Our target is a YtzH-like protein from Salipaludibacillus, possibly a single domain of it, with this sequence: MSIDYHHQLELLNDILENQLDEHYGSHDEFHQLQSLIQSLTQNPDVPLELKQTLAAIEQYAYQHDQEGQHAISPSPELSQWIQAVQSTNQQLK

And here is the 65-residue minibinder we start from: PSAEQRFLLTLLAQTKWAIWLYGDGPPKGLSEGHRAKRQRTVERNEANKADIEVRLAEVIARDAA

This is the structural model for those sequences.
């Protein structure tokens, strides 16, 4: 199997999990989230269903970055996004 | 460059950024548990970086042929 967007999904998941666990997100983390999502959204192989989740994550990252809001409160949405990314990544074979 | 080469270059850059982001780059002050988790992320991305570099070399040679 060639290298594909699986690594990008892994990294996206890492950042979100770290933010959830640490209750903190840095500007650099929000910037990397946006970079990963731009790459994933442009990739035609990424399932359309996941792209809807990616749009929500991008808005989250953009708002926190623009507002300078680094404190991250645990939320059902953040947990749901993490699960969606993990589920899609597990389907890649 | 081919689509695959452009993808691998982008992924390599993102992987290198993650290694910096979670390694020695961020300010200190995290708990030992949080730092250990970040270190595991760094180690996985270092392994991924090595794999990406091997594949990128193959793709560059393929595309040059």

The site is mostly helical and rich in acidic residues, and the binder lays two helices across it. On the first, F7, L8 and L11 cover the target's N-terminal stretch from I3 to Q8, while Q14 hydrogen-bonds to target Q8, S35 and S39. On the second, K37, R38 and R44 form salt bridges with an acidic strip of the target: E10, D14, D21, E22 and E29.

All the structures and binding outcomes here come from a model, and none has been measured. We compare each mutant with the best design so far, which I call the reference, beginning with the starting sequence.

With L30R/R44N, predicted affinity is about the same, so we keep the reference. Binder position 30 lets go of target E22, and the short, neutral N44 cannot maintain the arginine's salt bridges to target E10 and D14. Binder K37 picks up a contact with target E17. Either those bridges matter less than they appear to, or something in the pair compensates.

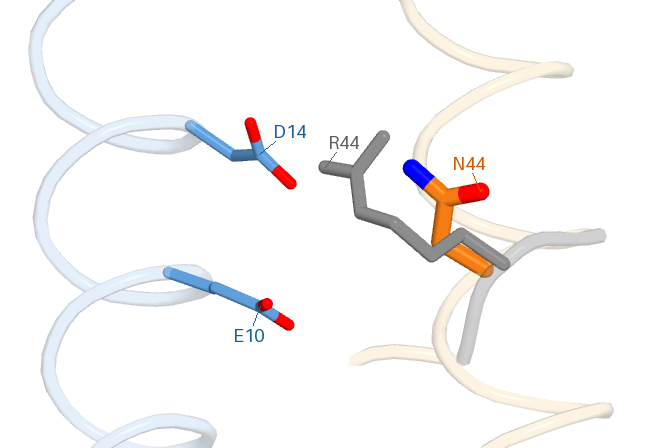
R44N beside target E10 and D14, with the old side chain in gray, the new one in orange and target residues in blue. In every panel, a dashed line is a polar contact in that particular model; the discussion ignores those that don't recur across predictions.

F7I/I52V comes out behind in the prediction. The ring of binder F7 rests against target I3, D4 and Y5, whereas isoleucine only grazes D4. Valine at binder position 52 likewise scarcely reaches target I3 and H7. Both swaps thin the packing at the same end of the site, a plausible cause that we cannot divide between them.

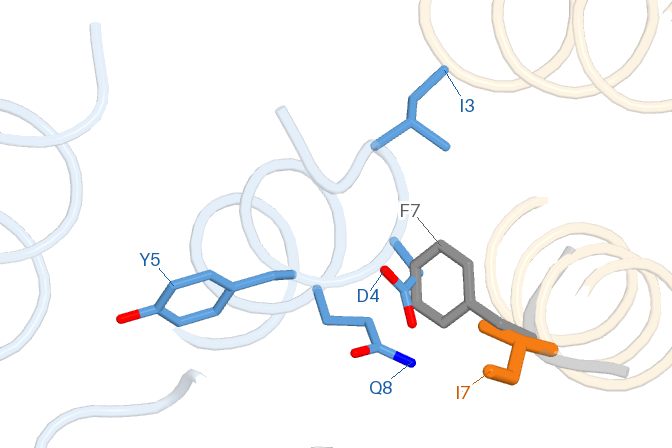
F7I with target I3, D4, Y5 and Q8.

For F7W/R38M, computed binding goes down. Tryptophan still covers target I3 and D4, trading Y5 for Q8. Methionine carries no charge, so the salt bridges from binder R38 to target E22 and E29 disappear, and binder Q14 also loses its bond to target S39. The missing charge is a reasonable suspect, though the larger ring may contribute.

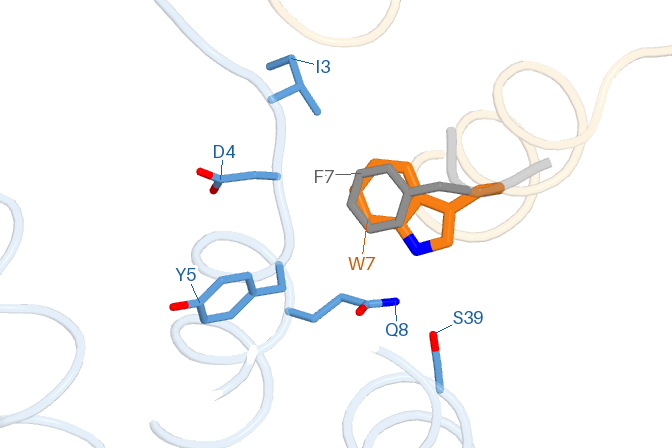
F7W among target I3, D4, Y5, Q8 and S39.

The mutant L8S/L21V is inferior by the score. Serine hardly meets target I3, where leucine was packed, and valine falls short of target D28 and E29. Binder W17 gains contacts, but Q14 loses hydrogen bonds to target Q32 and S35. Perhaps these leucines help seat the whole first helix.

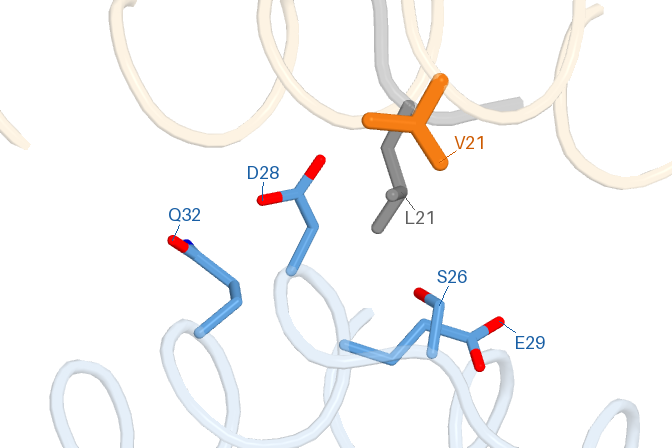
L21V opposite target S26, D28, E29 and Q32.

Predicted affinity decreases with W20V/I52S. Binder W20 only brushes target D28, so valine has little contact to lose. Binder I52, however, lies against target I3 and H7, and the small, polar serine retains just a faint touch on H7. Binder L8 and R55 also come away from target I3, suggesting that this hydrophobic cluster holds together as a unit.

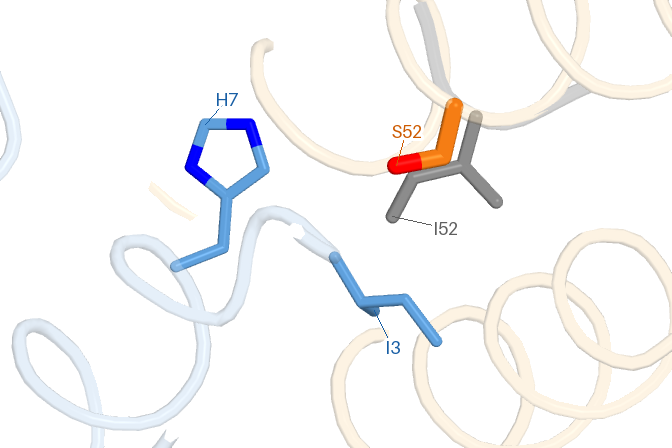
I52S next to target I3 and H7.

K37Y/R44Y is less likely to bind, by the model. Binder Y37 leans on target N18 and Y44 hydrogen-bonds to target E10, but the salt bridges to target D21, E10 and D14 are gone. Binder Q14 and N48 lose hydrogen bonds too. Neutral rings at both positions seem a poor trade for positive charges on so acidic a surface.

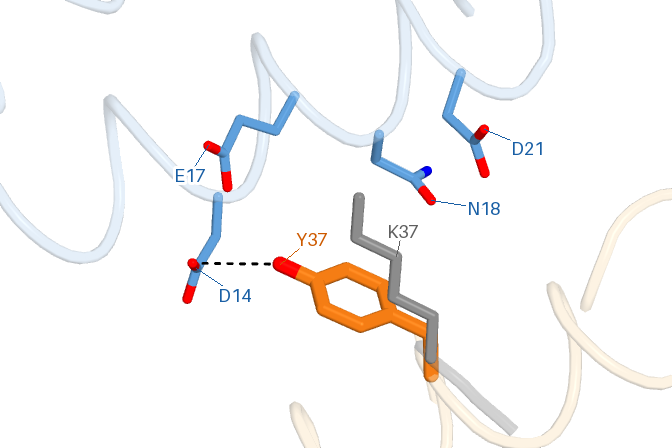
K37Y with target D14, E17, N18 and D21.

Now take F7I/L11P, where computed binding goes down. Isoleucine again gives up most of the ring's packing, and binder position 11 shifts from target H7 and Q8 to D4 and Q8. Proline lacks the backbone NH that a helix needs, and a distortion could explain why nearby binder Q14 loses its bonds to target Q32, S35 and S39.

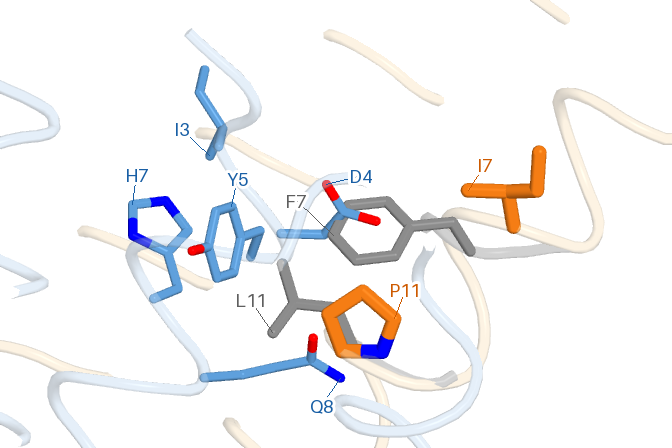
L11P and F7I facing target I3, D4, Y5, H7 and Q8.

Q14S/R38K comes out behind in the prediction. Binder Q14 reaches target Q8, Q32, S35, L36 and S39, while serine keeps only a hydrogen bond to Q32. Lysine preserves the salt bridge to target E22 but misses E29. Polarity and charge are both conserved, so the reach and shape of these side chains probably matter as well.

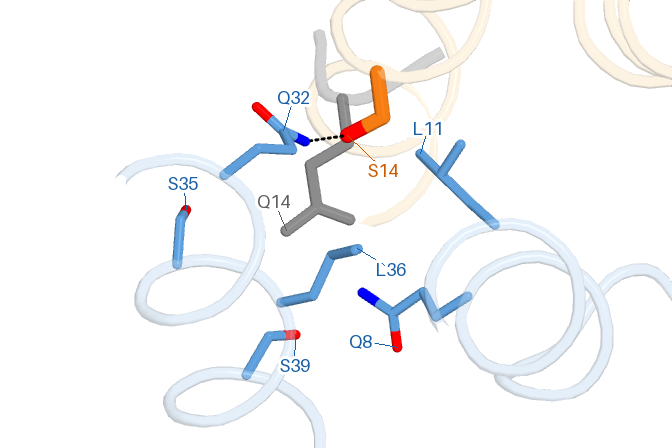
Q14S amid target Q8, L11, Q32, S35, L36 and S39.

With F7L/W17S, predicted affinity decreases. Leucine holds target D4 but not I3 or Y5, and serine barely reaches target Q32, where tryptophan lay across both D28 and Q32. Binder L8 and R55 once more lose target I3. Packing shrinks in separate places, so either swap could be responsible.

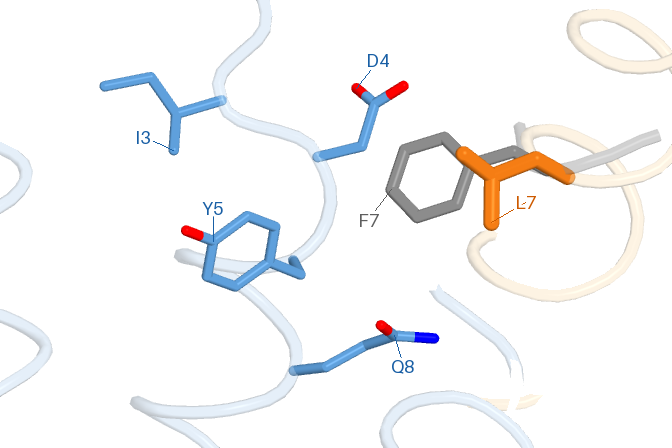
F7L alongside target I3, D4, Y5 and Q8.

By the score, L11T/K37A is inferior to the reference. Threonine replaces leucine's packing against target H7 and Q8 with a hydrogen bond to Q8, while alanine removes the salt bridge to target D21. Binder R44 also loses its bridge to target E10. The new hydrogen bonding apparently does not repay the lost packing and charge.

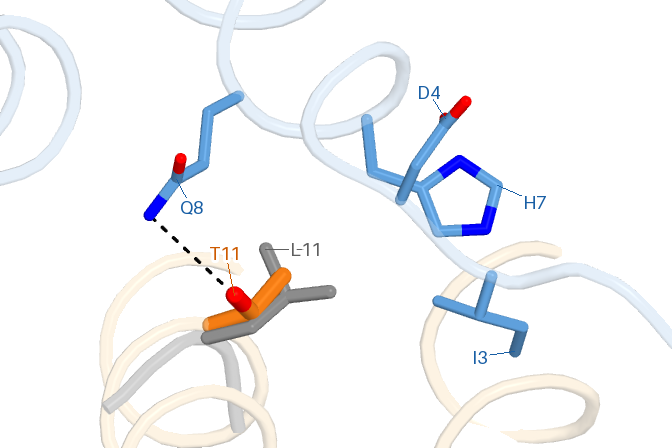
L11T near target I3, D4, H7 and Q8.

For F7N/R38A, computed binding goes down sharply. Neither new side chain keeps a lasting contact with the target. The aromatic cover over target I3, D4 and Y5 vanishes along with the salt bridges to E22 and E29, and binder I52 slips off target I3 and H7. Loosening both ends of the interface at once may explain the size of the drop.

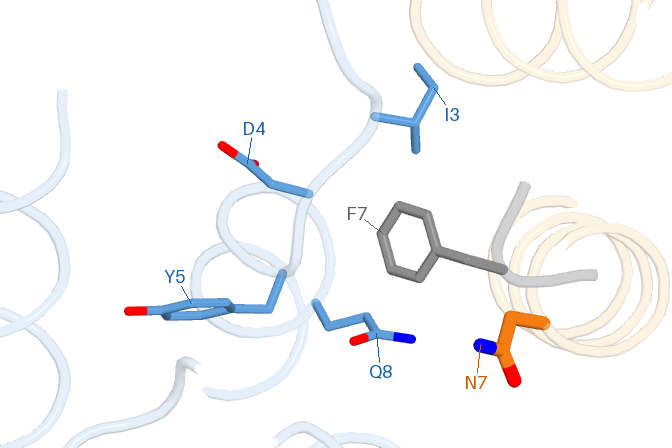
F7N with target I3, D4, Y5 and Q8.

W17T/H34N comes out ahead in the prediction. Threonine stays against target Q32 while giving up D28, and asparagine touches target E22 as histidine did. The gains are next door: binder L21 now reaches target Q32, and binder K37 reaches target E17. Removing the bulky tryptophan may let the helices settle, although neither swap is tested alone. This mutant becomes the reference.

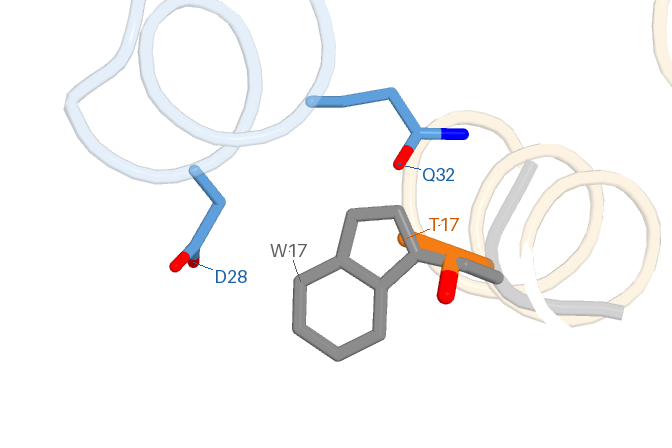
W17T beside target D28 and Q32.

On that background, L9T/T41L increases predicted affinity. Binder position 9 has no regular partner on the target before or after, and L41 lies against target D14 just as threonine did. Binder L11 and Y22 actually lose some packing, so the contacts do not explain the gain. Leucine generally suits a helix better than threonine, which is one possibility. We carry both swaps forward.

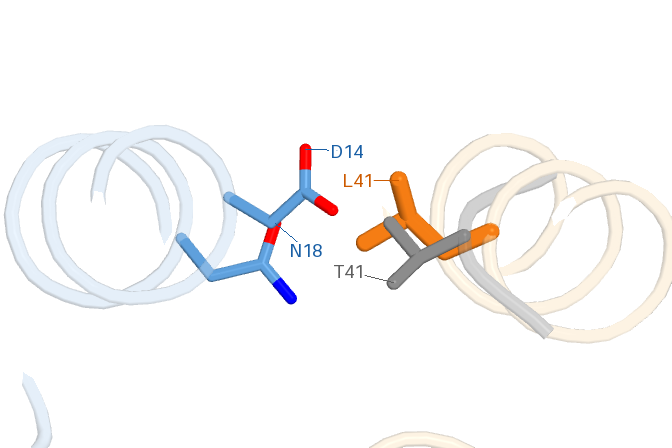
T41L opposite target D14 and N18.

T10Q/Y22I is less likely to bind than this new reference, by the model. Glutamine hydrogen-bonds to target S39, which threonine only skimmed. Isoleucine rests on target D14 but cannot replace the tyrosine's hydrogen bond to target E29. Binder F7 also loses target Y5, and binder N34 loses target E22. Position 22 may prefer a polar group, though the swap at 10 clouds that reading.

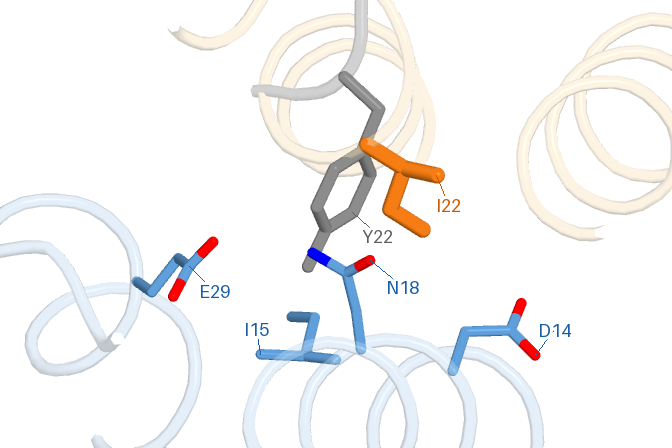
Y22I among target D14, I15, N18 and E29.

With R38P/L41M, computed binding goes down. Methionine keeps target D14 and adds I15. Proline, meanwhile, removes the salt bridge that binder R38 makes to target E22 in this reference, and it may strain the second helix. Those costs plausibly outweigh the extra packing, leaving us unable to judge methionine by itself.

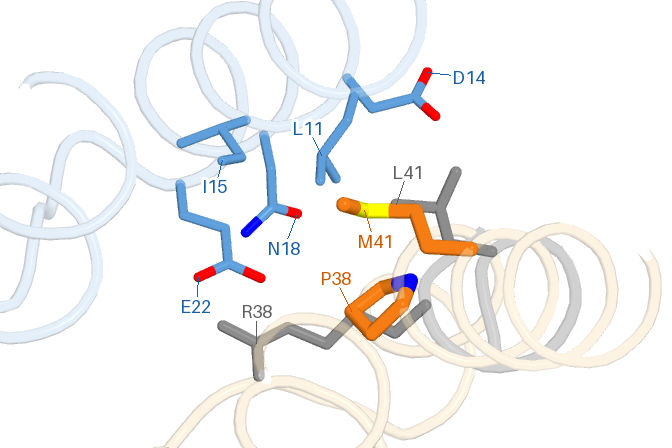
L41M and R38P with target L11, D14, I15, N18 and E22.

Q14R/N48T comes out far behind in the prediction. Arginine still touches target Q8 and L36, but makes none of binder Q14's hydrogen bonds. Threonine trades the bond to target E10 for packing against target H7, and binder R44 loses E10 as well. The glutamine's amide both donates and accepts hydrogen bonds, whereas arginine's side chain only donates, which may suit this polar patch poorly.

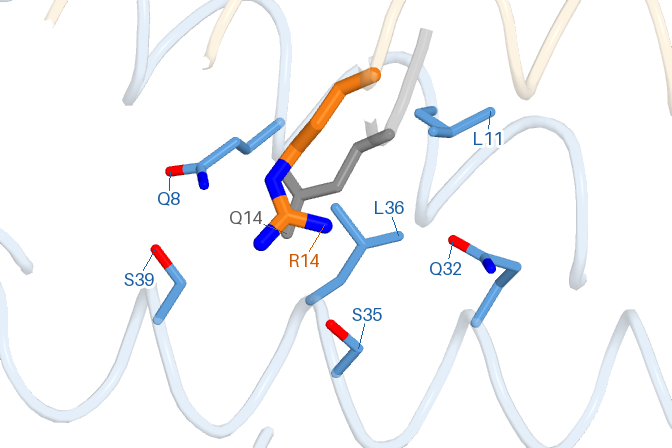
Q14R amid target Q8, L11, Q32, S35, L36 and S39.

Y22N/P26A is superior by the score. The shorter asparagine hydrogen-bonds to target N18 in place of E29, while binder R38 regains its salt bridge to target E29 and also meets N18. Perhaps the tyrosine was competing with that arginine. Binder position 26 stays off the target, but its loop neighbor P27 now rests on target Y24, so either swap could help. Both enter the reference.

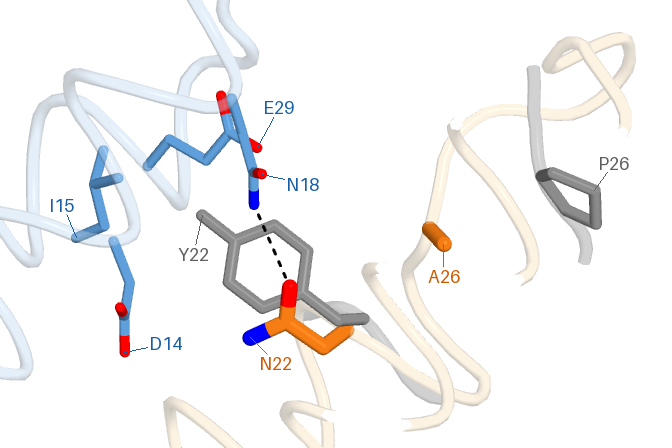
Y22N and P26A, shown with target D14, I15, N18 and E29.

N48L/V54A leaves computed binding essentially unchanged, and the reference stands. Leucine exchanges the hydrogen bond to target E10 for packing against target H7, while binder position 54 has no stable contact either way. Threonine at 48 makes the same exchange, which points toward Q14R as the main cause of the large drop with Q14R/N48T.

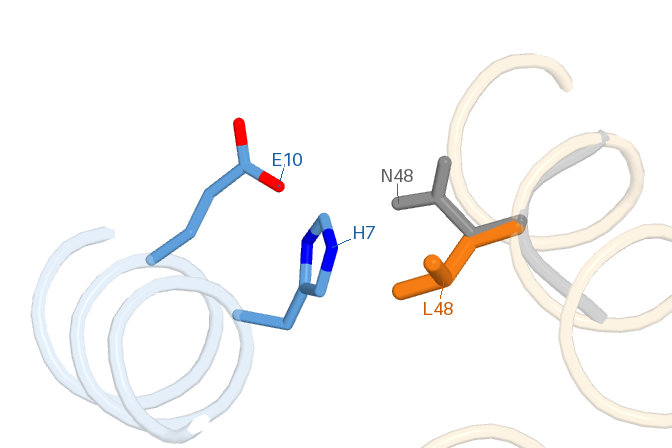
N48L next to target H7 and E10.

The best design overall therefore carries L9T/W17T/Y22N/P26A/H34N/T41L. It comes out far ahead of the start in the prediction, and its interface is modelled with confidence.

Here is its sequence: PSAEQRFLTTLLAQTKTAIWLNGDGAPKGLSEGNRAKRQRLVERNEANKADIEVRLAEVIARDAA

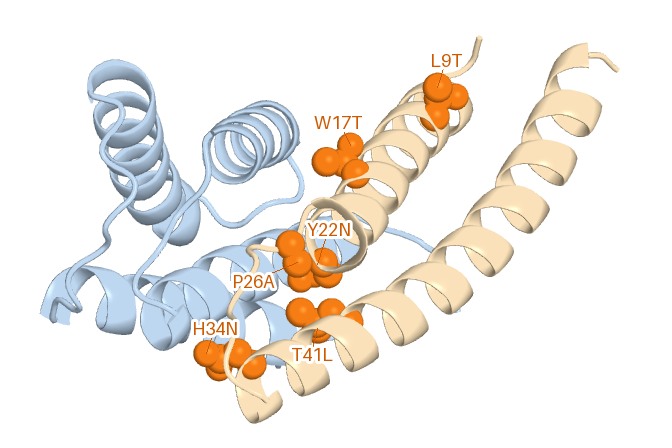
The whole final complex, with the target in pale blue, the binder in pale orange and side chains that differ from the start as orange spheres.

So what does this target want from a binder? Every swap comes in a pair, so these lessons are inferences. The predictions favor phenylalanine at binder position 7, over target I3, D4 and Y5, supported by the binder's hydrophobic L8, L11 and I52. They favor glutamine at 14, bonding to target Q8, Q32, S35 and S39, and arginine at 38, spanning target E22 and E29. Binder K37 adds positive charge by target E17 and D21, and binder L21 covers target D28, E29 and Q32.

Around that core, the predictions favor compact polar residues at binder positions 17, 22 and 34, and leucine at 41, while 30, 44 and 48 appear to have some latitude. They argue against putting proline within either helix, shrinking the hydrophobic side chains around target I3, removing the positive charge at 37 or 38, and replacing the glutamine at 14.